The target is a UvrD-like helicase C-terminal domain-containing protein from Actinomycetes.

Target sequence: MRSSGIVPWDLAVTPTALTDATVQAVQRLQQRWSSGTVGVIAPEARIAGLRAALNSVPVLTATQFKGLEWDATVLVDPDGIAGEPRGWNGLYVALTRCTQELGQIRVV

Starting nanobody binder, numbered sequentially along the chain: QVQLVESGGGLVQAGGSLRLSCAASGSVSSIMATGWYRQAPGKERELVAAIRSKDGRTYYADSVKGRFTISRDNAKNTVYLQMNSLKPEDTAVYYCAAIDRTSLKIYWGQGTQVTVSS

Predicted starting complex, target first:
Amino acid sequence: MRSSGIVPWDLAVTPTALTDATVQAVQRLQQRWSSGTVGVIAPEARIAGLRAALNSVPVLTATQFKGLEWDATVLVDPDGIAGEPRGWNGLYVALTRCTQELGQIRVV
Amino acid sequence: QVQLVESGGGLVQAGGSLRLSCAASGSVSSIMATGWYRQAPGKERELVAAIRSKDGRTYYADSVKGRFTISRDNAKNTVYLQMNSLKPEDTAVYYCAAIDRTSLKIYWGQGTQVTVSS
């Protein structure tokens, strides 16, 4: 449950737009939560590319996330996360542990 | 909204088999993944098996690998858990859960009791 009252948001992008969309989303979240924590959860295959573009926030797999609580979380490619070993558990934890704002960026 | 209804639980002797069903209704096209959890008295709820809607990729907990099989019938919007070689340790309430892609909500069924007697 998120105390902010912000409804989780959903953005669908093409594969080539994914990294830029994630950078823009993180920048907006860092401004909104300037005294808080912002992070990204993504499938393992996307981690290196996202970390190369995002050096100011943690970028983790769902299993690496393991019980952290961030003020804002961006789920990148949740279908990809769900296809990983233990990805279902990681999605469950991510969906239940974000305290203020949750959003996703889906690849179509 | 998504509604989930479990069925197929009951009493079975060790070594026996049961098949659980999870019928989904409502906004079923938005379900990203469906899973089965179980909770025994005094224990934490644990994930047993899950299946991704997009391509049917599956996950199994180590304690059930080789004995349980999750599958999906897309025409019926139903996910099954075939439980073979049942052990008393499998005794629990089994819950179906689904993640909605667009709202990011997790929907739960009411649960079905499985009791394995020795």

Every structure and every effect on binding here is a computational prediction rather than a measurement.

A33S, when placed in the starting sequence, our first template, leaves predicted binding about where it was. The binder's A33, in CDR1, rests against target W88, and serine adds a hydroxyl that hydrogen-bonds to the same tryptophan. Trading a nonpolar contact for a polar one brings no clear benefit here, so the template keeps alanine.

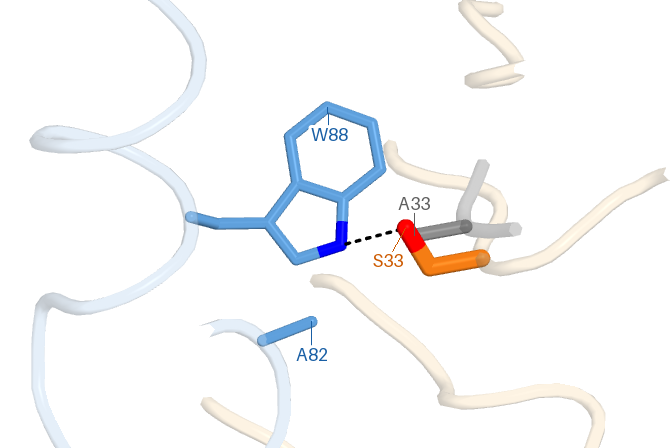
A33S is shown with target A82 and W88, with the old side chain in gray, the new one in orange and the target's residues in blue. Each close-up shows one of several predicted models, with close polar atoms joined by dashes; the description keeps to bonds found in a majority of the models.

M32L+R57S is expected to leave binding essentially unchanged. In CDR1, leucine keeps methionine's contacts with target P78 and D79 but exchanges L91 for A82. In CDR2, serine only grazes target G83, losing arginine's hydrogen bond to its backbone. Meanwhile, binder K54 meets target D79 and binder A97 meets target W88. Gains and losses may cancel, and neither replacement is kept.

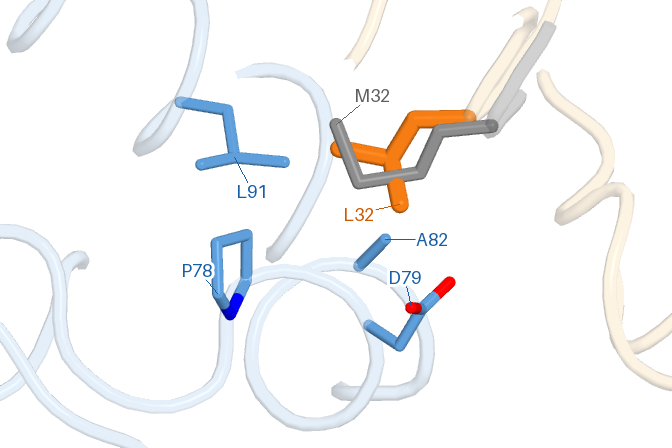
M32L is shown with target P78, D79, A82 and L91.

Here's the takeaway for T34G+L104A: predicted binding deteriorates sharply. In the template, T34 of CDR1 only brushes target W88, while L104 of CDR3 lies against target L95, L102 and Q104. The new design cannot be placed reliably on the target. Glycine may loosen CDR1 and alanine may leave a hydrophobic gap, but this pair alone cannot separate the two effects.

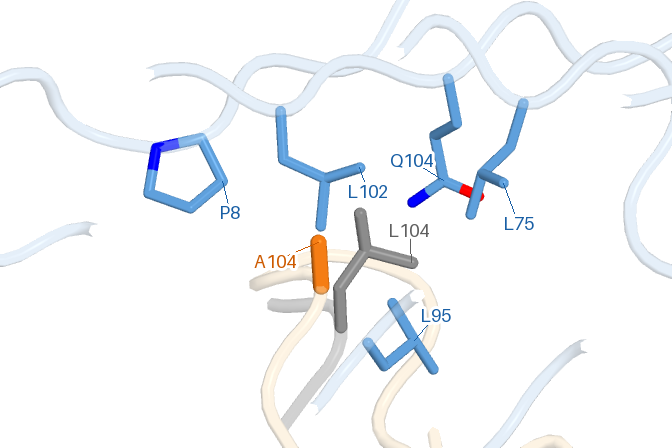
The L104A replacement of this pair is shown with target P8, L75, L95, L102 and Q104.

If L104A is introduced alone, the computed verdict is a large impairment, again without a dependable pose. Shortening this one side chain is therefore enough to do severe damage. The likely reason is that a methyl group cannot cover target L95 and L102 as leucine does. The template retains L104.

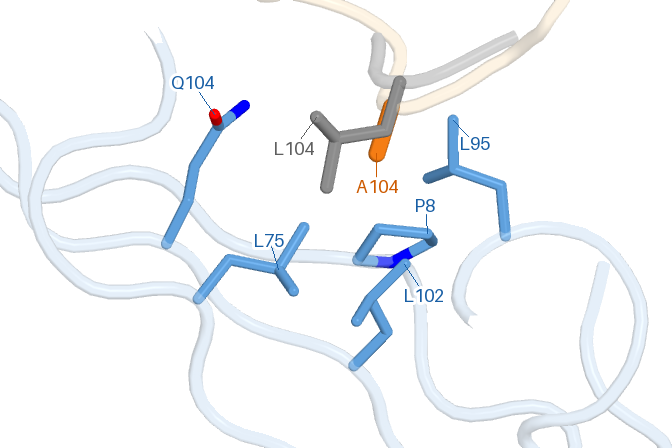
L104A alone is shown with target P8, L75, L95, L102 and Q104.

Set against the template, the R57H design is predicted to bind worse. The binder's R57 touches target G83 and hydrogen-bonds to its backbone; with histidine, the arrangement of the complex is uncertain. Serine gave up that bond in M32L+R57S without a net penalty, so the trouble may lie in fitting histidine's ring. The replacement is dropped.

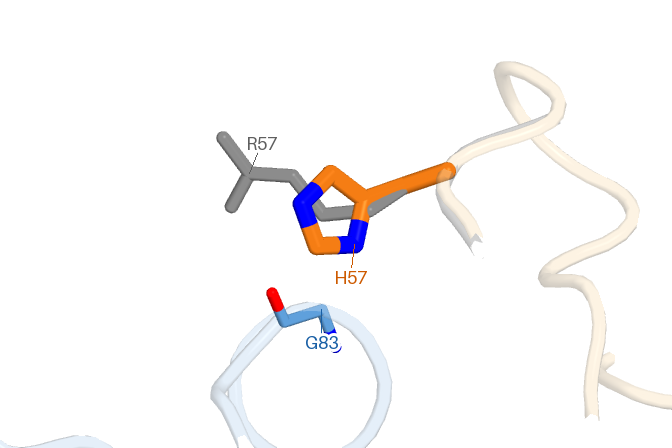
R57H, laid onto the template's pose, is shown with target G83.

The replacement set I99L+R101W underperforms the template in predicted binding. Both positions are in CDR3. I99 contacts target W88, L91 and L95, while R101 forms a salt bridge with target D79, leans on target R106 and hydrogen-bonds through its own backbone to target Q104. Leucine moves the side chain's branch point, and tryptophan removes the positive charge. With no trustworthy pose, either could be responsible, and neither is kept.

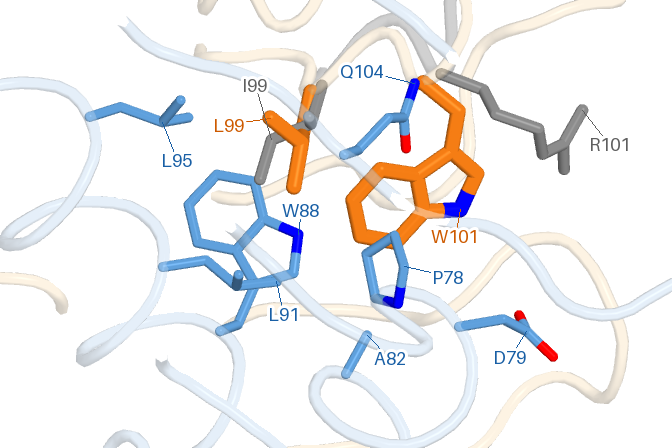
I99L+R101W is shown with target P78, D79, A82, W88, L91, L95 and Q104.

S103D+L104T, when placed in the template, shifts modelled binding very unfavorably. The binder's S103 has only a glancing contact with target P8, whereas its CDR3 neighbor L104 covers target L95 and L102. No convincing complex emerges. Threonine, like alanine, offers less nonpolar surface than leucine, which could explain the loss, although the new charge at 103 may contribute. The template stands.

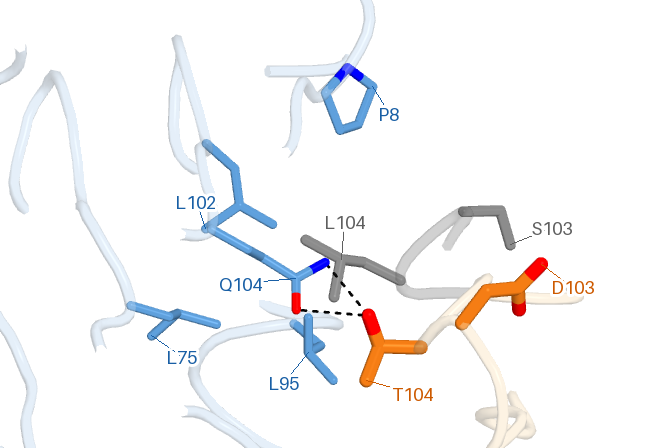
S103D+L104T is shown with target P8, L75, L95, L102 and Q104.

The expectation for M32Y+L104F is weaker binding. Aromatic rings replace the binder's flexible methionine beside target P78, D79 and L91, and its leucine beside target L95, L102 and Q104. One or both sites may accommodate a broad, rigid ring poorly, but the pose is too uncertain to tell. Both replacements are set aside.

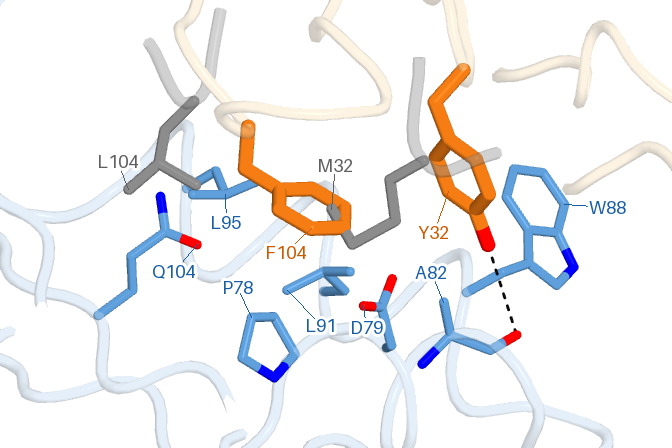
M32Y+L104F is shown with target P78, D79, A82, W88, L91, L95 and Q104.

For R57V+Y59W, the takeaway is that predicted binding improves greatly. In CDR2, valine stays against target G83 without arginine's hydrogen bond, and tryptophan takes over tyrosine's contact with target R86. The binder's framework residue L47 loses touch with target N89. A larger ring may suit the flat, charged end of R86, and compact valine has less flexibility to lose on binding, but neither replacement can be credited separately. This design becomes the template.

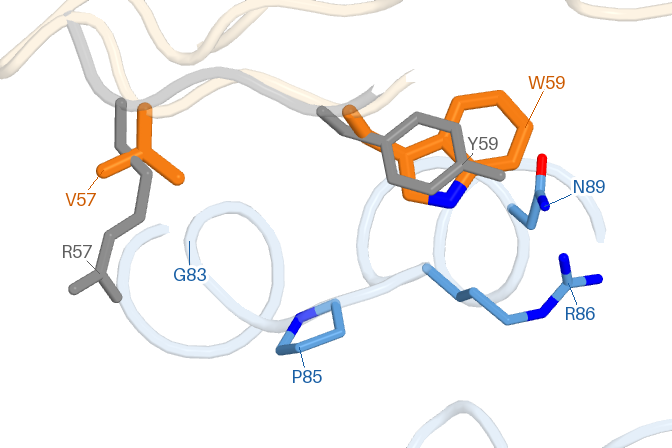
R57V+Y59W is shown with target G83, P85, R86 and N89.

If A33S is introduced into this new template, the verdict for modelled binding is severe impairment. Serine both touches target W88 and hydrogen-bonds to it, and binder L47 regains target N89. These contacts do not explain the loss. Notice that the same replacement was neutral in the starting sequence: a result on one template need not transfer to another. Alanine stays.

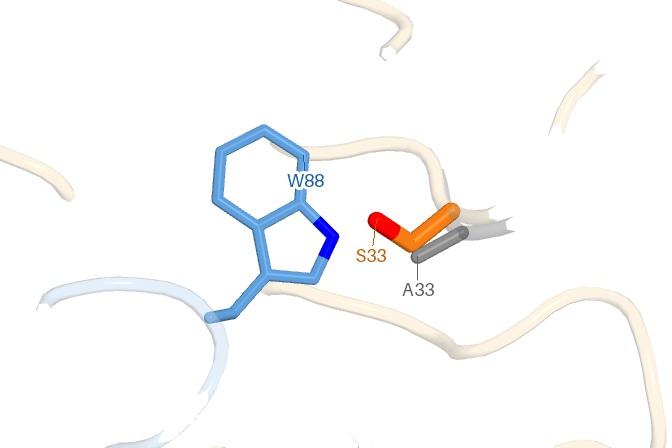
A33S is shown with target W88.

Compared with the template, A97S+R101M is judged far worse in computed binding. In CDR3, residue 97 leaves target W88 and only skims Y92. Methionine at 101 settles against target P78 and L91, giving up arginine's links to D79, Q104 and R106. The whole binder shifts: its A33 and T34 backbones now hydrogen-bond to target Y92, its M32 leaves target P78 and D79, and its Y37 loses a hydrogen bond to target W88. Removing the salt bridge may release an anchor, though serine could share the blame. Neither replacement carries forward.

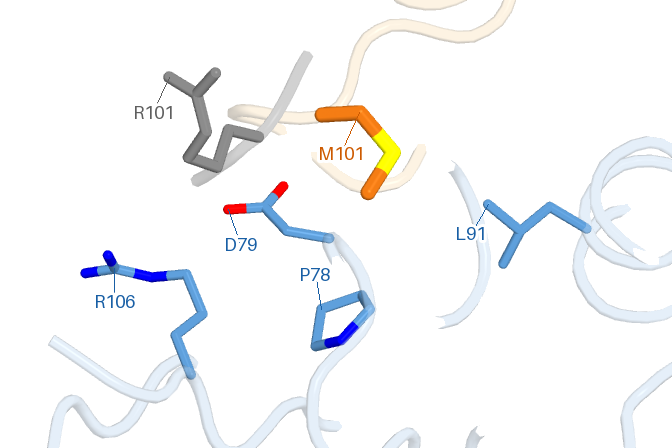
R101M is shown with target P78, D79, L91 and R106.

S30N roughly matches the template in predicted binding. Neither serine nor asparagine at this CDR1 position makes a lasting contact with the target, so exchanging one small polar side chain for another plausibly matters little. The template keeps S30.

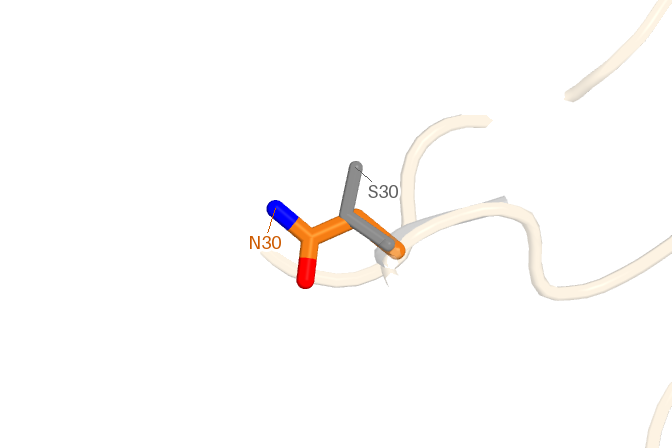
S30N is shown with no target residue near enough to draw.

W59T+I99F, when placed in the template, lowers predicted binding substantially. Threonine removes the binder's ring from beside target R86, while phenylalanine adds one where isoleucine fits among target W88, L91 and L95. Lost surface in CDR2 and crowding in CDR3 are both reasonable suspects, but there is no reliable pose to confirm either. The template is unchanged.

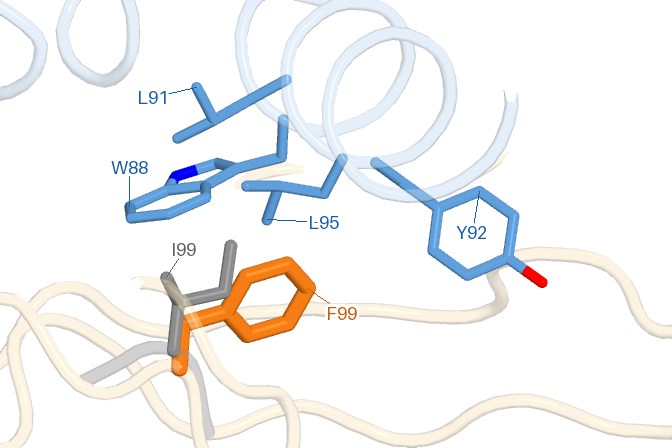
I99F is shown with target W88, L91, Y92 and L95.

M32I+A98N is expected to strengthen binding. Where the binder's M32 presses on target P78 and D79, isoleucine makes only light contact with P78, D79, A82 and L91. In CDR3, residue 98 just brushes target W88 both before and after. The contacts offer no clear explanation; one or both replacements might instead favor a suitable loop shape. The pair enters the template together.

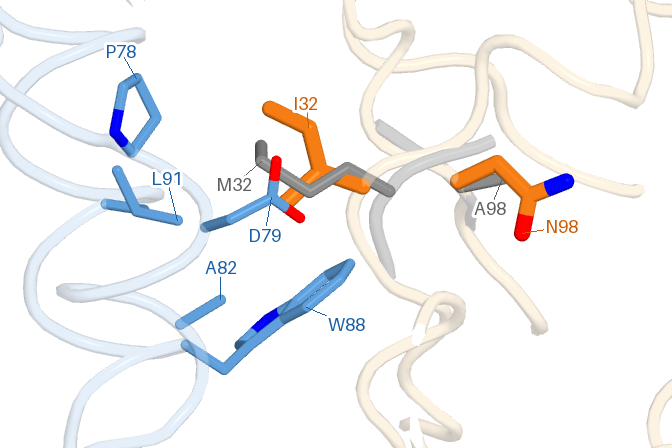
M32I+A98N is shown with target P78, D79, A82, W88 and L91.

The takeaway for T34H+G35M is that modelled binding deteriorates greatly. The two original CDR1 residues lightly touch target W88, and their larger successors hold no steady target contact. Binder Y37 loses both its hydrogen bond and its packing with W88, and binder R52 leaves target A82. New contacts, from binder R52 and W59 to target W88 and from binder L47 to target N89, evidently do not compensate. The added bulk probably disturbs the surface that receives W88, and the pair is dropped.

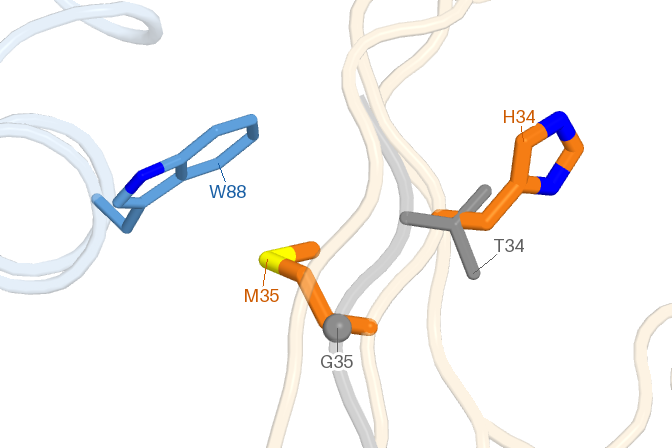
T34H+G35M is shown with target W88.

If T34W+R101D is introduced, the predicted verdict is a major loss of binding, with no well-defined complex. Aspartate puts a negative charge where the binder's arginine pairs with target D79, so attraction may turn into repulsion. Tryptophan also adds considerable bulk near target W88. Either could hurt, and the template keeps T34 and R101.

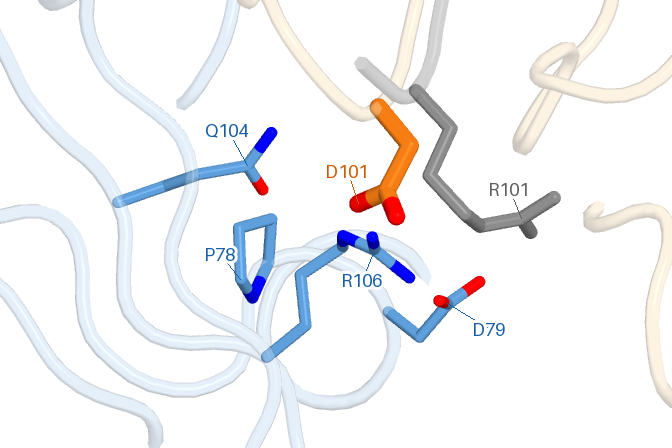
R101D, laid onto the template's pose, is shown with target P78, D79, Q104 and R106.

Weighed against the template, the R52P design is predicted to bind better. Proline in CDR2 preserves the contacts with target A82 and G83 but gives up arginine's hydrogen bond to the D79 backbone. Its neighbors gain: binder K54 forms a salt bridge with target D79, while binder V57 makes a backbone-to-backbone hydrogen bond with target G83 and rests on P85. Proline restricts the backbone and may hold the loop in a shape that allows these interactions. R52P joins the template.

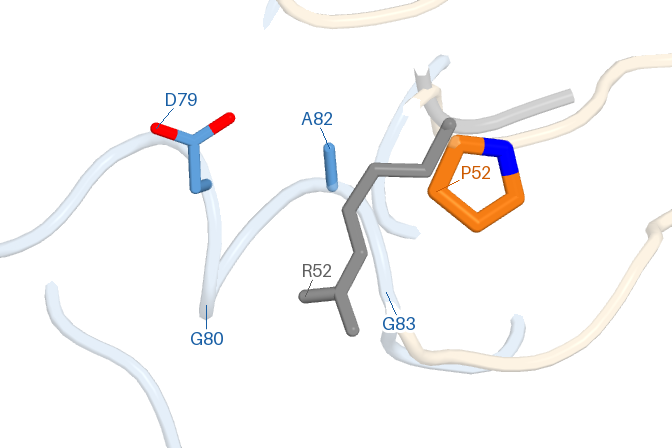
R52P is shown with target D79, G80, A82 and G83.

A97I falls short of the template in computed binding. Both alanine and isoleucine at this CDR3 position lie against target W88, so the contacts alone do not account for the difference. A larger, branched side chain may leave the tryptophan too little room. A97 is retained.

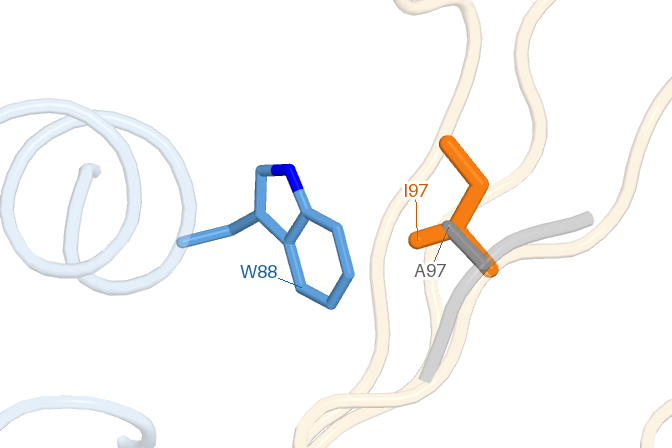
A97I is shown with target W88.

The best design overall is M32I+R52P+R57V+Y59W+A98N. It is predicted to bind far better than the starting nanobody, and its interface is modelled with confidence.

Final sequence: QVQLVESGGGLVQAGGSLRLSCAASGSVSSIIATGWYRQAPGKERELVAAIPSKDGVTWYADSVKGRFTISRDNAKNTVYLQMNSLKPEDTAVYYCANIDRTSLKIYWGQGTQVTVSS

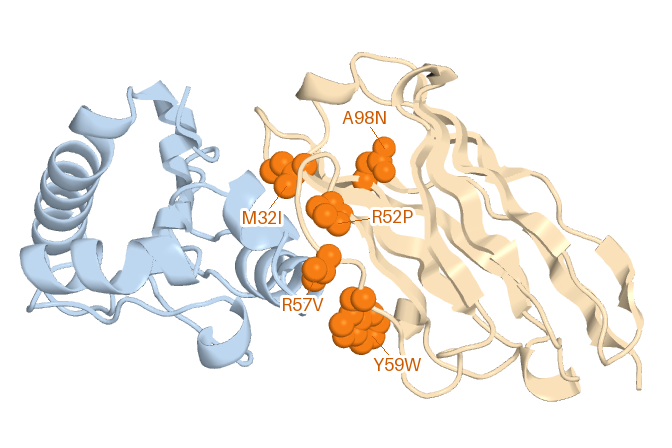
The whole final complex is shown with the target in pale blue, the binder in pale orange and the side chains that differ from the start as orange spheres.

The predictions favor a binder that fits closely around target W88. The binder's A33, Y37, L47, A50, A97 and I99 surround it, with Y37 also supplying a hydrogen bond. Alanine is preferred at 33 and 97: serine at 33 is neutral or very harmful depending on the template, and isoleucine at 97 is unfavorable. Nearby, the favored design covers target L95 with three branched aliphatic side chains, I99, L104 and I106. The evidence is clearest for binder L104, which also reaches target P8, L75, L102 and Q104, and for which alanine is a very poor substitute.

Around target D79, the predictions favor positive charge, supplied by binder K54 and R101. Along target A82, G83 and P85, they favor compact P52 and V57, with a hydrogen bond between the two backbones. V57 with W59, and I32 with N98, are supported only as pairs, and neither W59 nor N98 is among the final design's firm contacts.

The predictions argue against shrinking binder L104, enlarging A97 or putting histidine at 57. On the less direct evidence of paired replacements, they also discourage removing the positive charge at 101, adding bulk at 34 and 35, and placing aromatic rings at 32, 99 or 104.